The starting design was a nanobody that sat side-on against its target, a phosphotyrosine protein phosphatase I domain-containing protein, using CDR1, CDR2 and part of its framework. All structures and binding effects described here were computed, and none was measured. Residues are numbered sequentially along each chain, not by an antibody scheme.

Target: MNKTTKLPTALFVCVHNAGRSQMAEAFFNRLAKGKANALSAGTAPADAIDPTMVEAMREVGIDISGNKPKALTPDMVGQADVVVTMGCGAEGVCPATFVETEEWGLADPRGKPLPEVRTIRDEIRARVVELLNKVEHGNRSTR

Starting nanobody: QVQLQESGGGLVQPGGSLRLSCAASGTDFRTSKMGWYRQAPGKERELVASIGVFGYTKYAESVEGRFTISRDNVKNTLYLQMNSLKPEDTAMYYCRDETRDSWGQGTQVTVSS

The predicted pose of the binder on its target:
């Protein structure tokens, strides 16, 4: 392992770290296949991941039941090449950071029935694929 | 050792276009934030555009809407598409690996009628 080489790293942040950011982290790390890395955190983390989120992710072959919500730390921000915030403007306070930041204005899945959670899950997956494509290929288009 | 080599500069008339390239070697390009800088005679070097590891871009106000930064992480190449060029864009243009603080040798862009 080369000590001078780190993986491209994304940090996913929502309020509770019990739904959106957990799903994003899981999809990212699964789909990156070791070529990039993700972390997740909450600005006000919950005690546990919502069982409906666990079920929605199991439907697509990913088990997040063992994950624990955790608070955003400066060390996590320091590792990140991008910070992705997920609903913090509507639900709380967005973290202030010097790292490039992207907002995914995704609905809060807490308390929603599984079909609505599936919709949010699938949108997160699609956006993760787009992020990974950028790190693997760049933005080759010219205008 | 990181090496950055710019190309694509030249003489162009006002309103014209150029595309600068910067070939990177000796590093994992995917992990670097990259930027284009320029320096006109007698002036300080200034940021023109930057692009992050995940493709987030920033532009100097003076070039926004006219210049486009992009990267090809398969070819390890950074680009700057420069449209609607003006005489005040005349400068030596430098590629920078912002993460490793490495600079290229520069390529001259001259916009003159």
């Amino acid at each position: 392992m080369n000590k001078t080489t780190k993986l491209p790293t994304a940090l996913f942040v929502c309020v509770h770290n019990a739904g959106r950011s957990q799903m994003a982290e899981a999809f990212f790390n699964r789909l990156a296949k070791g070529k990039a890395n993700a972390l997740s955190a909450g600005t006000a983390p919950a005690d546990a991941i919502d069982p409906t989120m666990v079920e929605a992710m199991r439907e697509v072959g990913i088990d997040i039941s063992g994950n624990k919500p955790k608070a955003l730390t400066p060390d996590m921000v320091g590792q990140a090449d991008v910070v992705v915030t997920m609903g913090c403007g509507a639900e709380g306070v967005c973290p202030a950071t010097f790292v490039e930041t992207e907002e995914w204005g995704l609905a809060d899945p807490r308390g929603k029935p599984l079909p609505e959670v599936r919709t949010i899950r699938d949108e997160i997956r699609a956006r993760v694929v787009e992020l990974l494509n950028k790190v693997e290929h760049g933005n080759r288009s010219t205008r | 050792q990181v090496q950055l080599q710019e190309s694509g500069g030249g003489l162009v008339q006002p309103g014209g276009s150029l595309r600068l390239s910067c070939a990177a070697s000796g590093t994992d390009f995917r992990t670097s934030k990259m930027g284009w800088y320029r320096q006109a005679p007698g002036k300080e070097r200034e940021l023109v555009a930057s692009i992050g590891v995940f493709g987030y871009t920033k532009y100097a106000e003076s070039v926004e809407g006219r210049f486009t930064i992009s990267r090809d992480n398969v070819k390890n190449t950074l680009y700057l598409q420069m449209n609607s060029l003006k005489p005040e864009d005349t400068a030596m243009y430098y590629c920078r690996d912002e993460t490793r603080d490495s600079w290229g040798q520069g390529t001259q862009v001259t916009v003159s009628s």

In CDR2, the binder's Phe54 lay in a largely nonpolar pocket formed by the target's Pro8, Thr9, Ala10, Phe28, Asp81, Val82, Leu131 and Val135. Its neighbor Val53 touched target Pro8 and Asp81, while Tyr56 leaned on Glu100. In CDR1, Arg30 hydrogen-bonded to the backbone of target Lys35, and Thr31 rested against Pro8. Framework residues Arg71 to Val74 ran along the target's Lys134 to Arg140, making backbone hydrogen bonds and a salt bridge from binder Asp72 to Arg140. This design was the first lead, and each step edited the current lead and was compared with it.

The first step, Thr31Tyr/Phe54Val, was predicted to be very harmful. It put a large ring beside target Pro8 and took another out of the pocket, and the nanobody could no longer be placed reliably. Crowding at the first site or empty space at the second could have been responsible. Neither edit was kept.

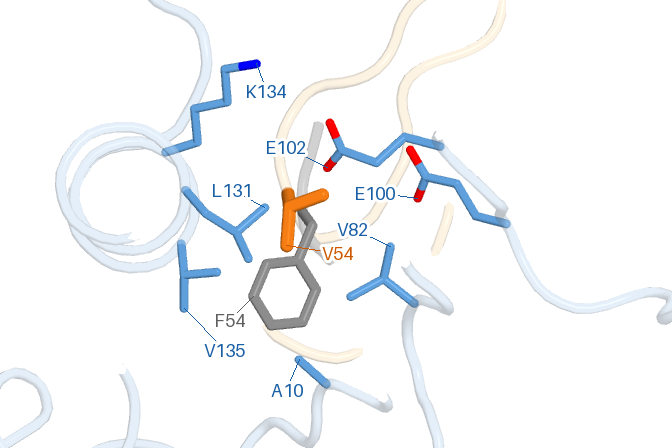
Phe54Val near target Val82, Leu131 and Val135, with the old side chain gray, the new one orange and target residues blue. The close-ups each come from a single predicted structure, whose polar contacts are dashed; the text counts only contacts that most of the models share.

Thr31Ser ranked about level with the current lead. Serine still touched target Pro8, suggesting that threonine's methyl group added little there. The bond from binder Arg30 to the Lys35 backbone disappeared at no evident cost. The lead was unchanged.

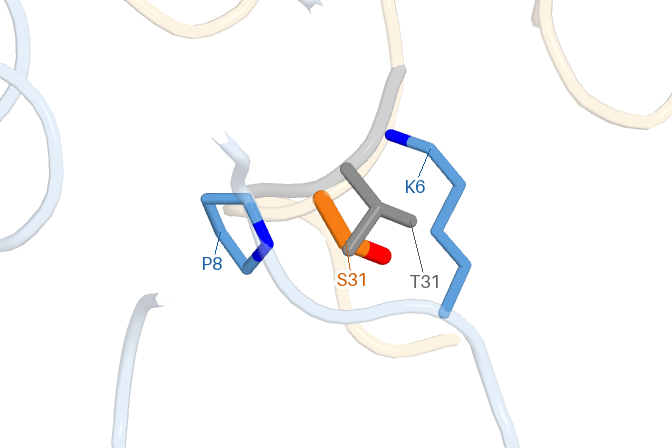
Thr31Ser beside target Lys6 and Pro8.

With Phe54Asp, predicted binding was much weaker, and no dependable pose emerged. Aspartate probably could not replace the ring's contacts with target Phe28, Val82, Leu131 and Val135. Burying a negative charge among them, close to the target's own Asp81, would also be costly. Phe54 stayed.

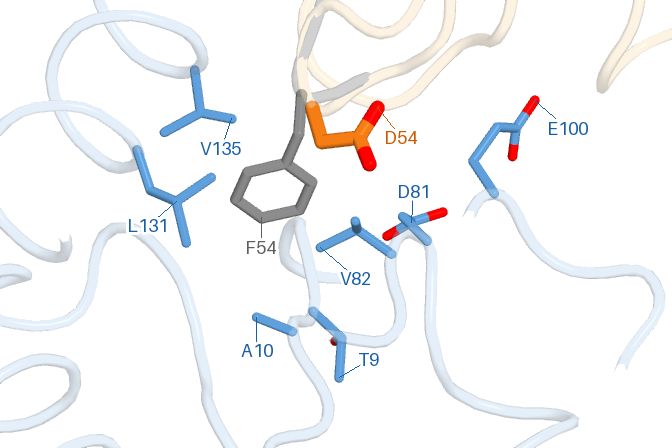
Phe54Asp, laid onto the earlier design's pose, among target Asp81, Val82, Leu131 and Val135.

Asp28Gln/Phe54Val was far inferior by the score and was discarded. The binder's Asp28, in CDR1, had made no lasting contact, whereas Phe54 had filled the pocket. The variant's placement was uncertain. Valine's short reach was the likelier cause, although the pairing left that unproven.

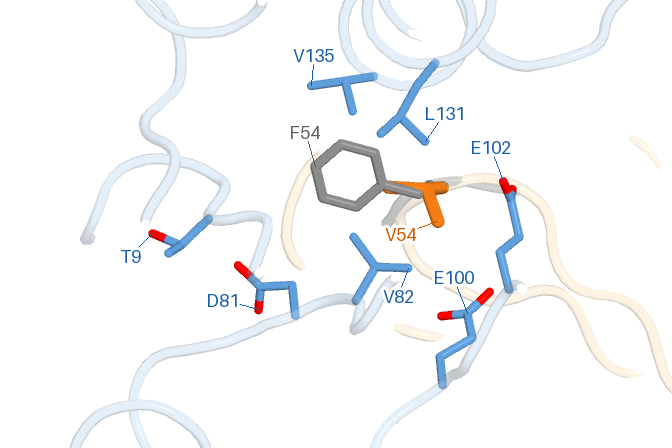
Phe54Val with target Asp81, Val82, Leu131 and Val135.

Thr57Ser was predicted to be harmless but brought no gain, so it was not adopted. This CDR2 position had no persistent contact with the target as either residue. Binder Arg30 again lost its bond to Lys35, a further sign that this bond mattered little.

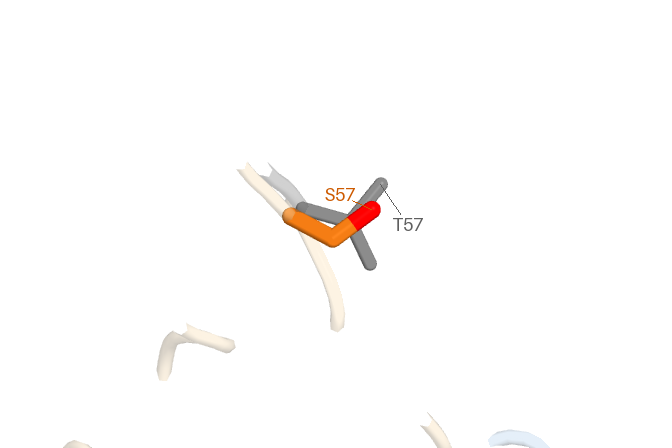
Thr57Ser, with no target residue close enough to be drawn.

Arg30Tyr/Phe54Leu was computed to be strongly unfavorable. The binder gave up both the arginine that had reached target Lys35 and the ring in the pocket, and it settled into no clear pose. Leucine is hydrophobic but smaller than phenylalanine and not flat, so it may have fitted poorly, though Tyr30 could also have contributed. Both edits were dropped.

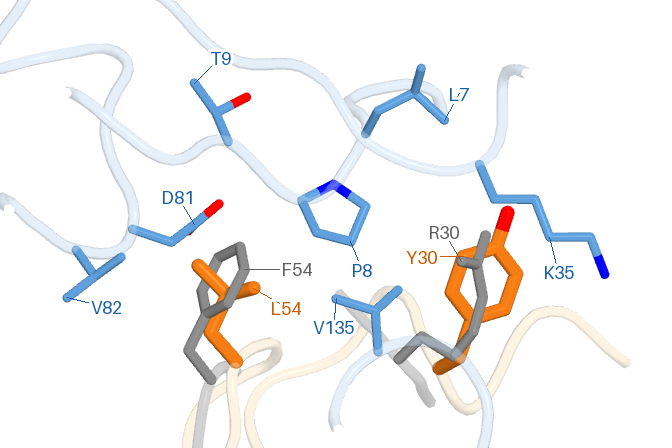
Arg30Tyr/Phe54Leu with target Pro8, Lys35, Val82 and Val135.

Phe54His/Gly55Phe ranked far lower and was also set aside. It offered the pocket a smaller, more polar ring and added bulk at the next CDR2 position, where glycine had made no regular contact. With no trustworthy model of the complex, the two effects could not be separated.

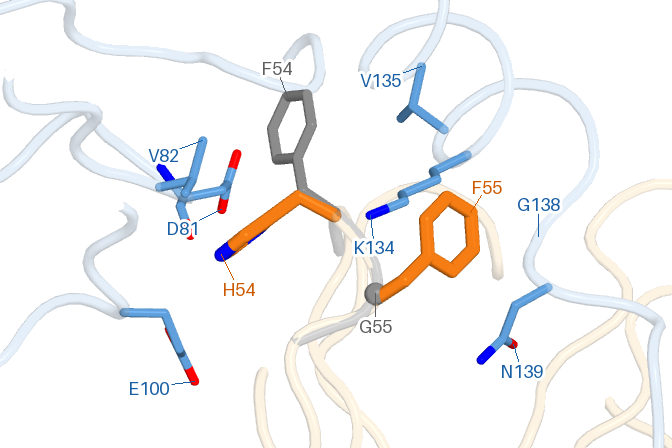
Phe54His/Gly55Phe, laid onto the earlier design's pose, near target Val82, Lys134, Val135 and Asn139.

For Arg30Ser/Thr31Leu, predicted binding was weaker, and the starting design remained the lead. Serine was probably too short to reach target Lys35 as arginine had, and leucine brought more bulk to the spot beside Pro8. The pose became uncertain even with Phe54 intact, suggesting that CDR1 also influenced how the nanobody sat.

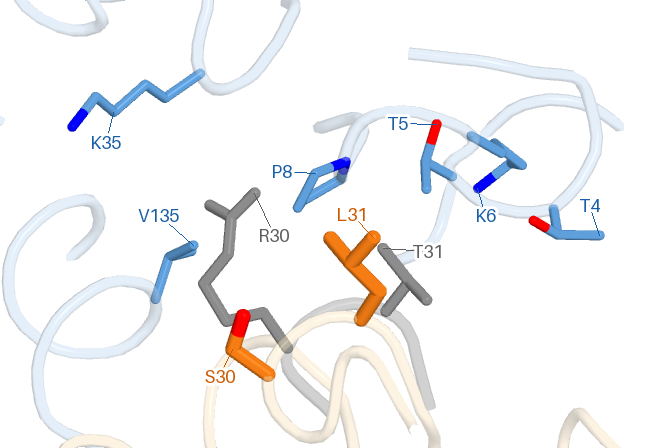
Arg30Ser/Thr31Leu near target Lys6, Pro8 and Lys35.

Gly55Leu was predicted to be very helpful and became the current lead. Where glycine had offered no side chain, leucine nestled against target Lys134, Gly138 and Asn139, at the end of a helix and the start of the following loop. It probably covered the nonpolar stem of the lysine and the surface left open by the target's glycine. Binder Phe54 lost touch with Pro8, and Asn73 lost its bond to the Lys134 backbone, but the new packing apparently outweighed both.

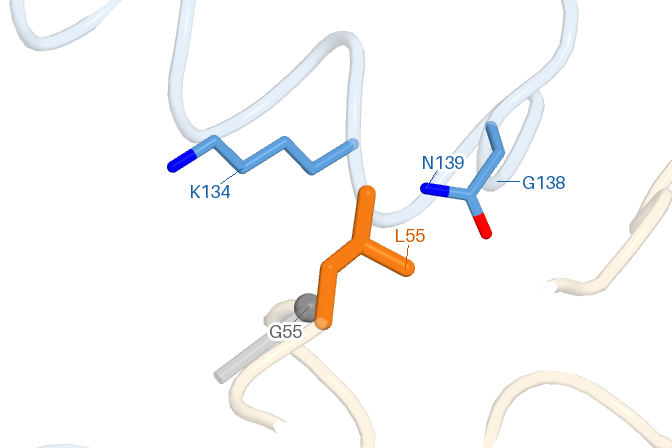
Gly55Leu against target Lys134, Gly138 and Asn139.

Thr57Ser, now made alongside Leu55, ranked about the same as the current lead. As before, neither side chain engaged the target, consistent with a position outside the interface. Threonine was retained.

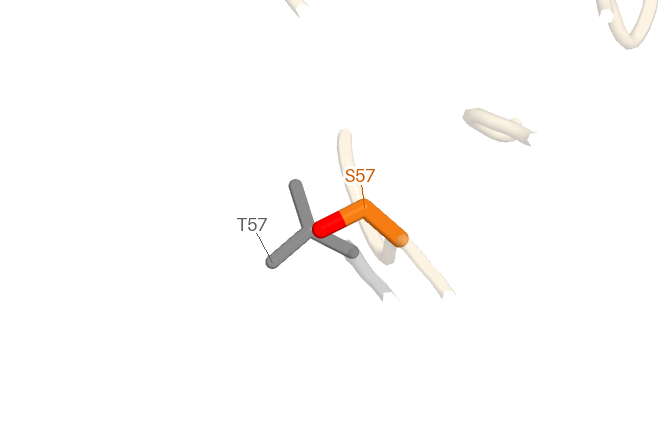
Thr57Ser on the Leu55 design, with no target residue near enough to show.

Leu55Ile was inferior by the score, so leucine stayed. Isoleucine still met target Lys134, Gly138 and Asn139, and binder Phe54 regained Pro8, but framework Ser70 lost a contact with Asn139. Because isoleucine branches closer to the backbone, it may have shifted the fit despite having the same size and a similar hydrophobic character.

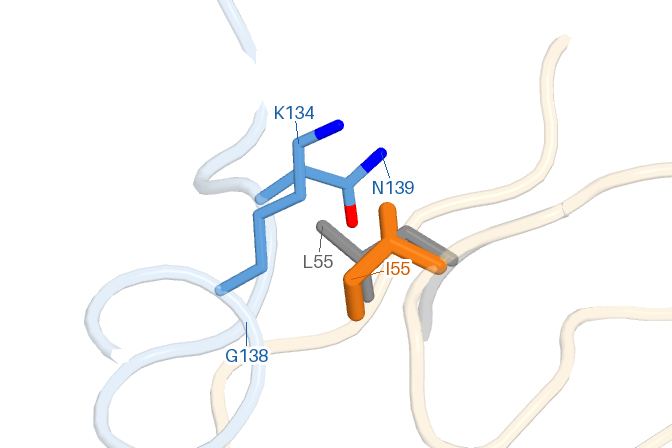
Leu55Ile beside target Lys134, Gly138 and Asn139.

Phe54Tyr was computed to be highly unfavorable and was rejected. In the current lead, the ring was enclosed by target Thr9, Phe28, Asp81, Val82, Leu131 and Val135. Adding just a hydroxyl left the binding mode unresolved, suggesting that the pocket had neither room nor a hydrogen-bond partner for it.

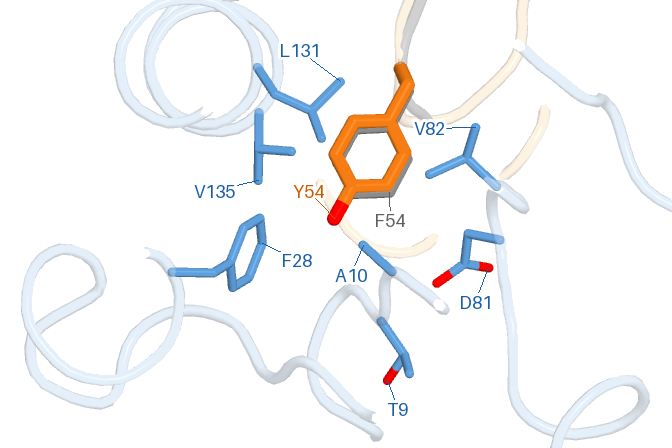
Phe54Tyr among target Thr9, Phe28, Val82, Leu131 and Val135.

Leu55Phe ranked far below the current lead, which stood. Leucine's contacts with target Lys134, Gly138 and Asn139 gave way to no well-defined pose. A rigid ring was probably too large for this site, and may likewise have contributed to the earlier result with Phe54His/Gly55Phe.

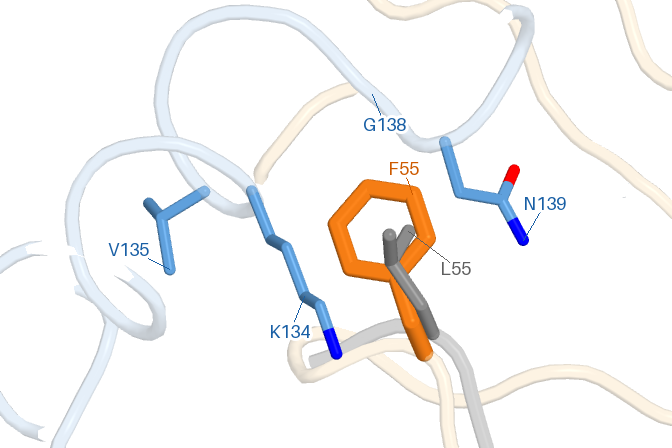
Leu55Phe near target Lys134, Val135, Gly138 and Asn139.

Leu55Arg made predicted binding much weaker and was not kept. Arginine hydrogen-bonded to the backbone of target Lys134, His137 and Gly138, and binder Phe54 touched Pro8 again. However, position 55 no longer lay snugly against Gly138 and Asn139, and binder Ser70 lost Asn139. The backbone-to-backbone bonds from binder Arg71 to Asn139 and from Asn73 to His137 also vanished. The new bonds seemed to come at the expense of the framework's hold, while placing a positive charge near Lys134 and Arg140.

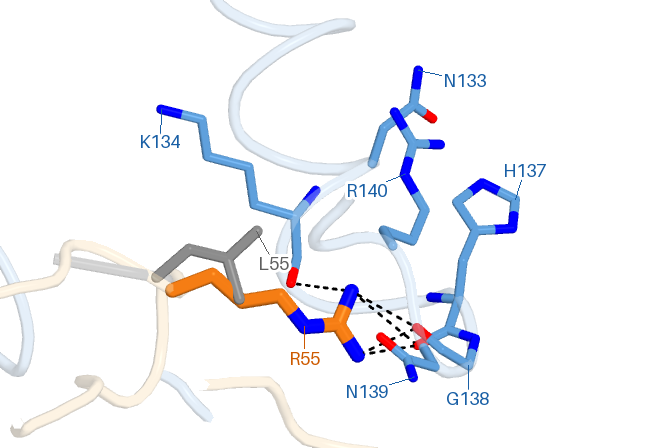
Leu55Arg with target Lys134, His137, Gly138, Asn139 and Arg140.

Thr31Ser/Arg100Asp was superior by the score, and both edits were carried forward. Ser31 exchanged threonine's contact with target Pro8 for a hydrogen bond to the Lys6 backbone. The binder's position 100, in CDR3, made no consistent contact before or after its charge was reversed. Thr31Ser alone had been neutral in the starting design, and Arg100Asp was never tried alone, so neither edit could be given the credit.

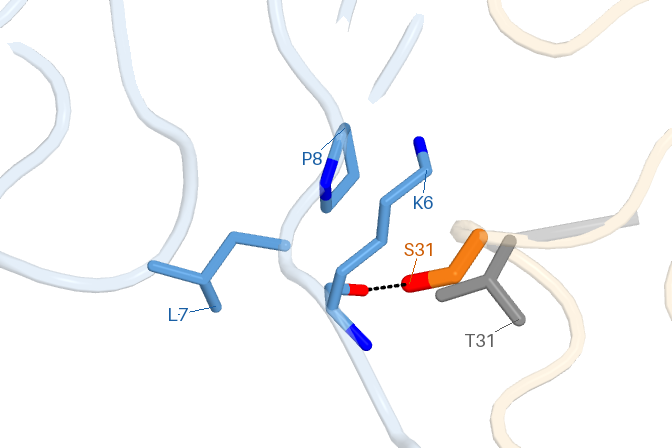
Thr31Ser beside target Lys6, Leu7 and Pro8.

The best design overall therefore carried Thr31Ser/Gly55Leu/Arg100Asp. It ranked far higher than the start, and its interface was predicted with moderate confidence. In that model, binder Arg30 rested on target Val135, and Tyr56 lay against Val82, Glu100 and Glu102, hydrogen-bonding to Glu102.

Final nanobody: QVQLQESGGGLVQPGGSLRLSCAASGTDFRSSKMGWYRQAPGKERELVASIGVFLYTKYAESVEGRFTISRDNVKNTLYLQMNSLKPEDTAMYYCRDETDDSWGQGTQVTVSS

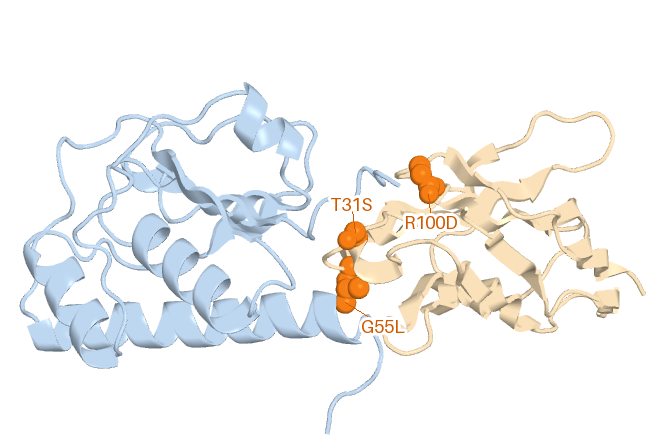
The whole final complex, with the target pale blue, the binder pale orange and the side chains that differ from the start as orange spheres.

For this target, the predictions favored an interface built on two neighboring hydrophobic side chains of the binder. Position 54 called for phenylalanine in the pocket lined by target Phe28, Val82, Leu131 and Val135, since every variant with a smaller, charged or hydroxyl-bearing residue there fared much worse. Position 55 called for leucine against target Lys134, Gly138 and Asn139. Glycine left that surface unused, isoleucine suited it less well, and phenylalanine and arginine were to be avoided.

Around this pair, the favored designs kept Val53 and Tyr56 in contact and framework residues 70 to 74 along the target's His137 to Arg140, with their backbone hydrogen bonds and the Asp72 salt bridge, although none of these positions was edited. A small hydroxyl-bearing residue suited binder position 31, where bulkier ones appeared only in lower-ranked pairs, and position 57 accepted serine or threonine. Extra hydrogen bonds were not favored when they came with the loss of close packing and the framework's backbone pairing.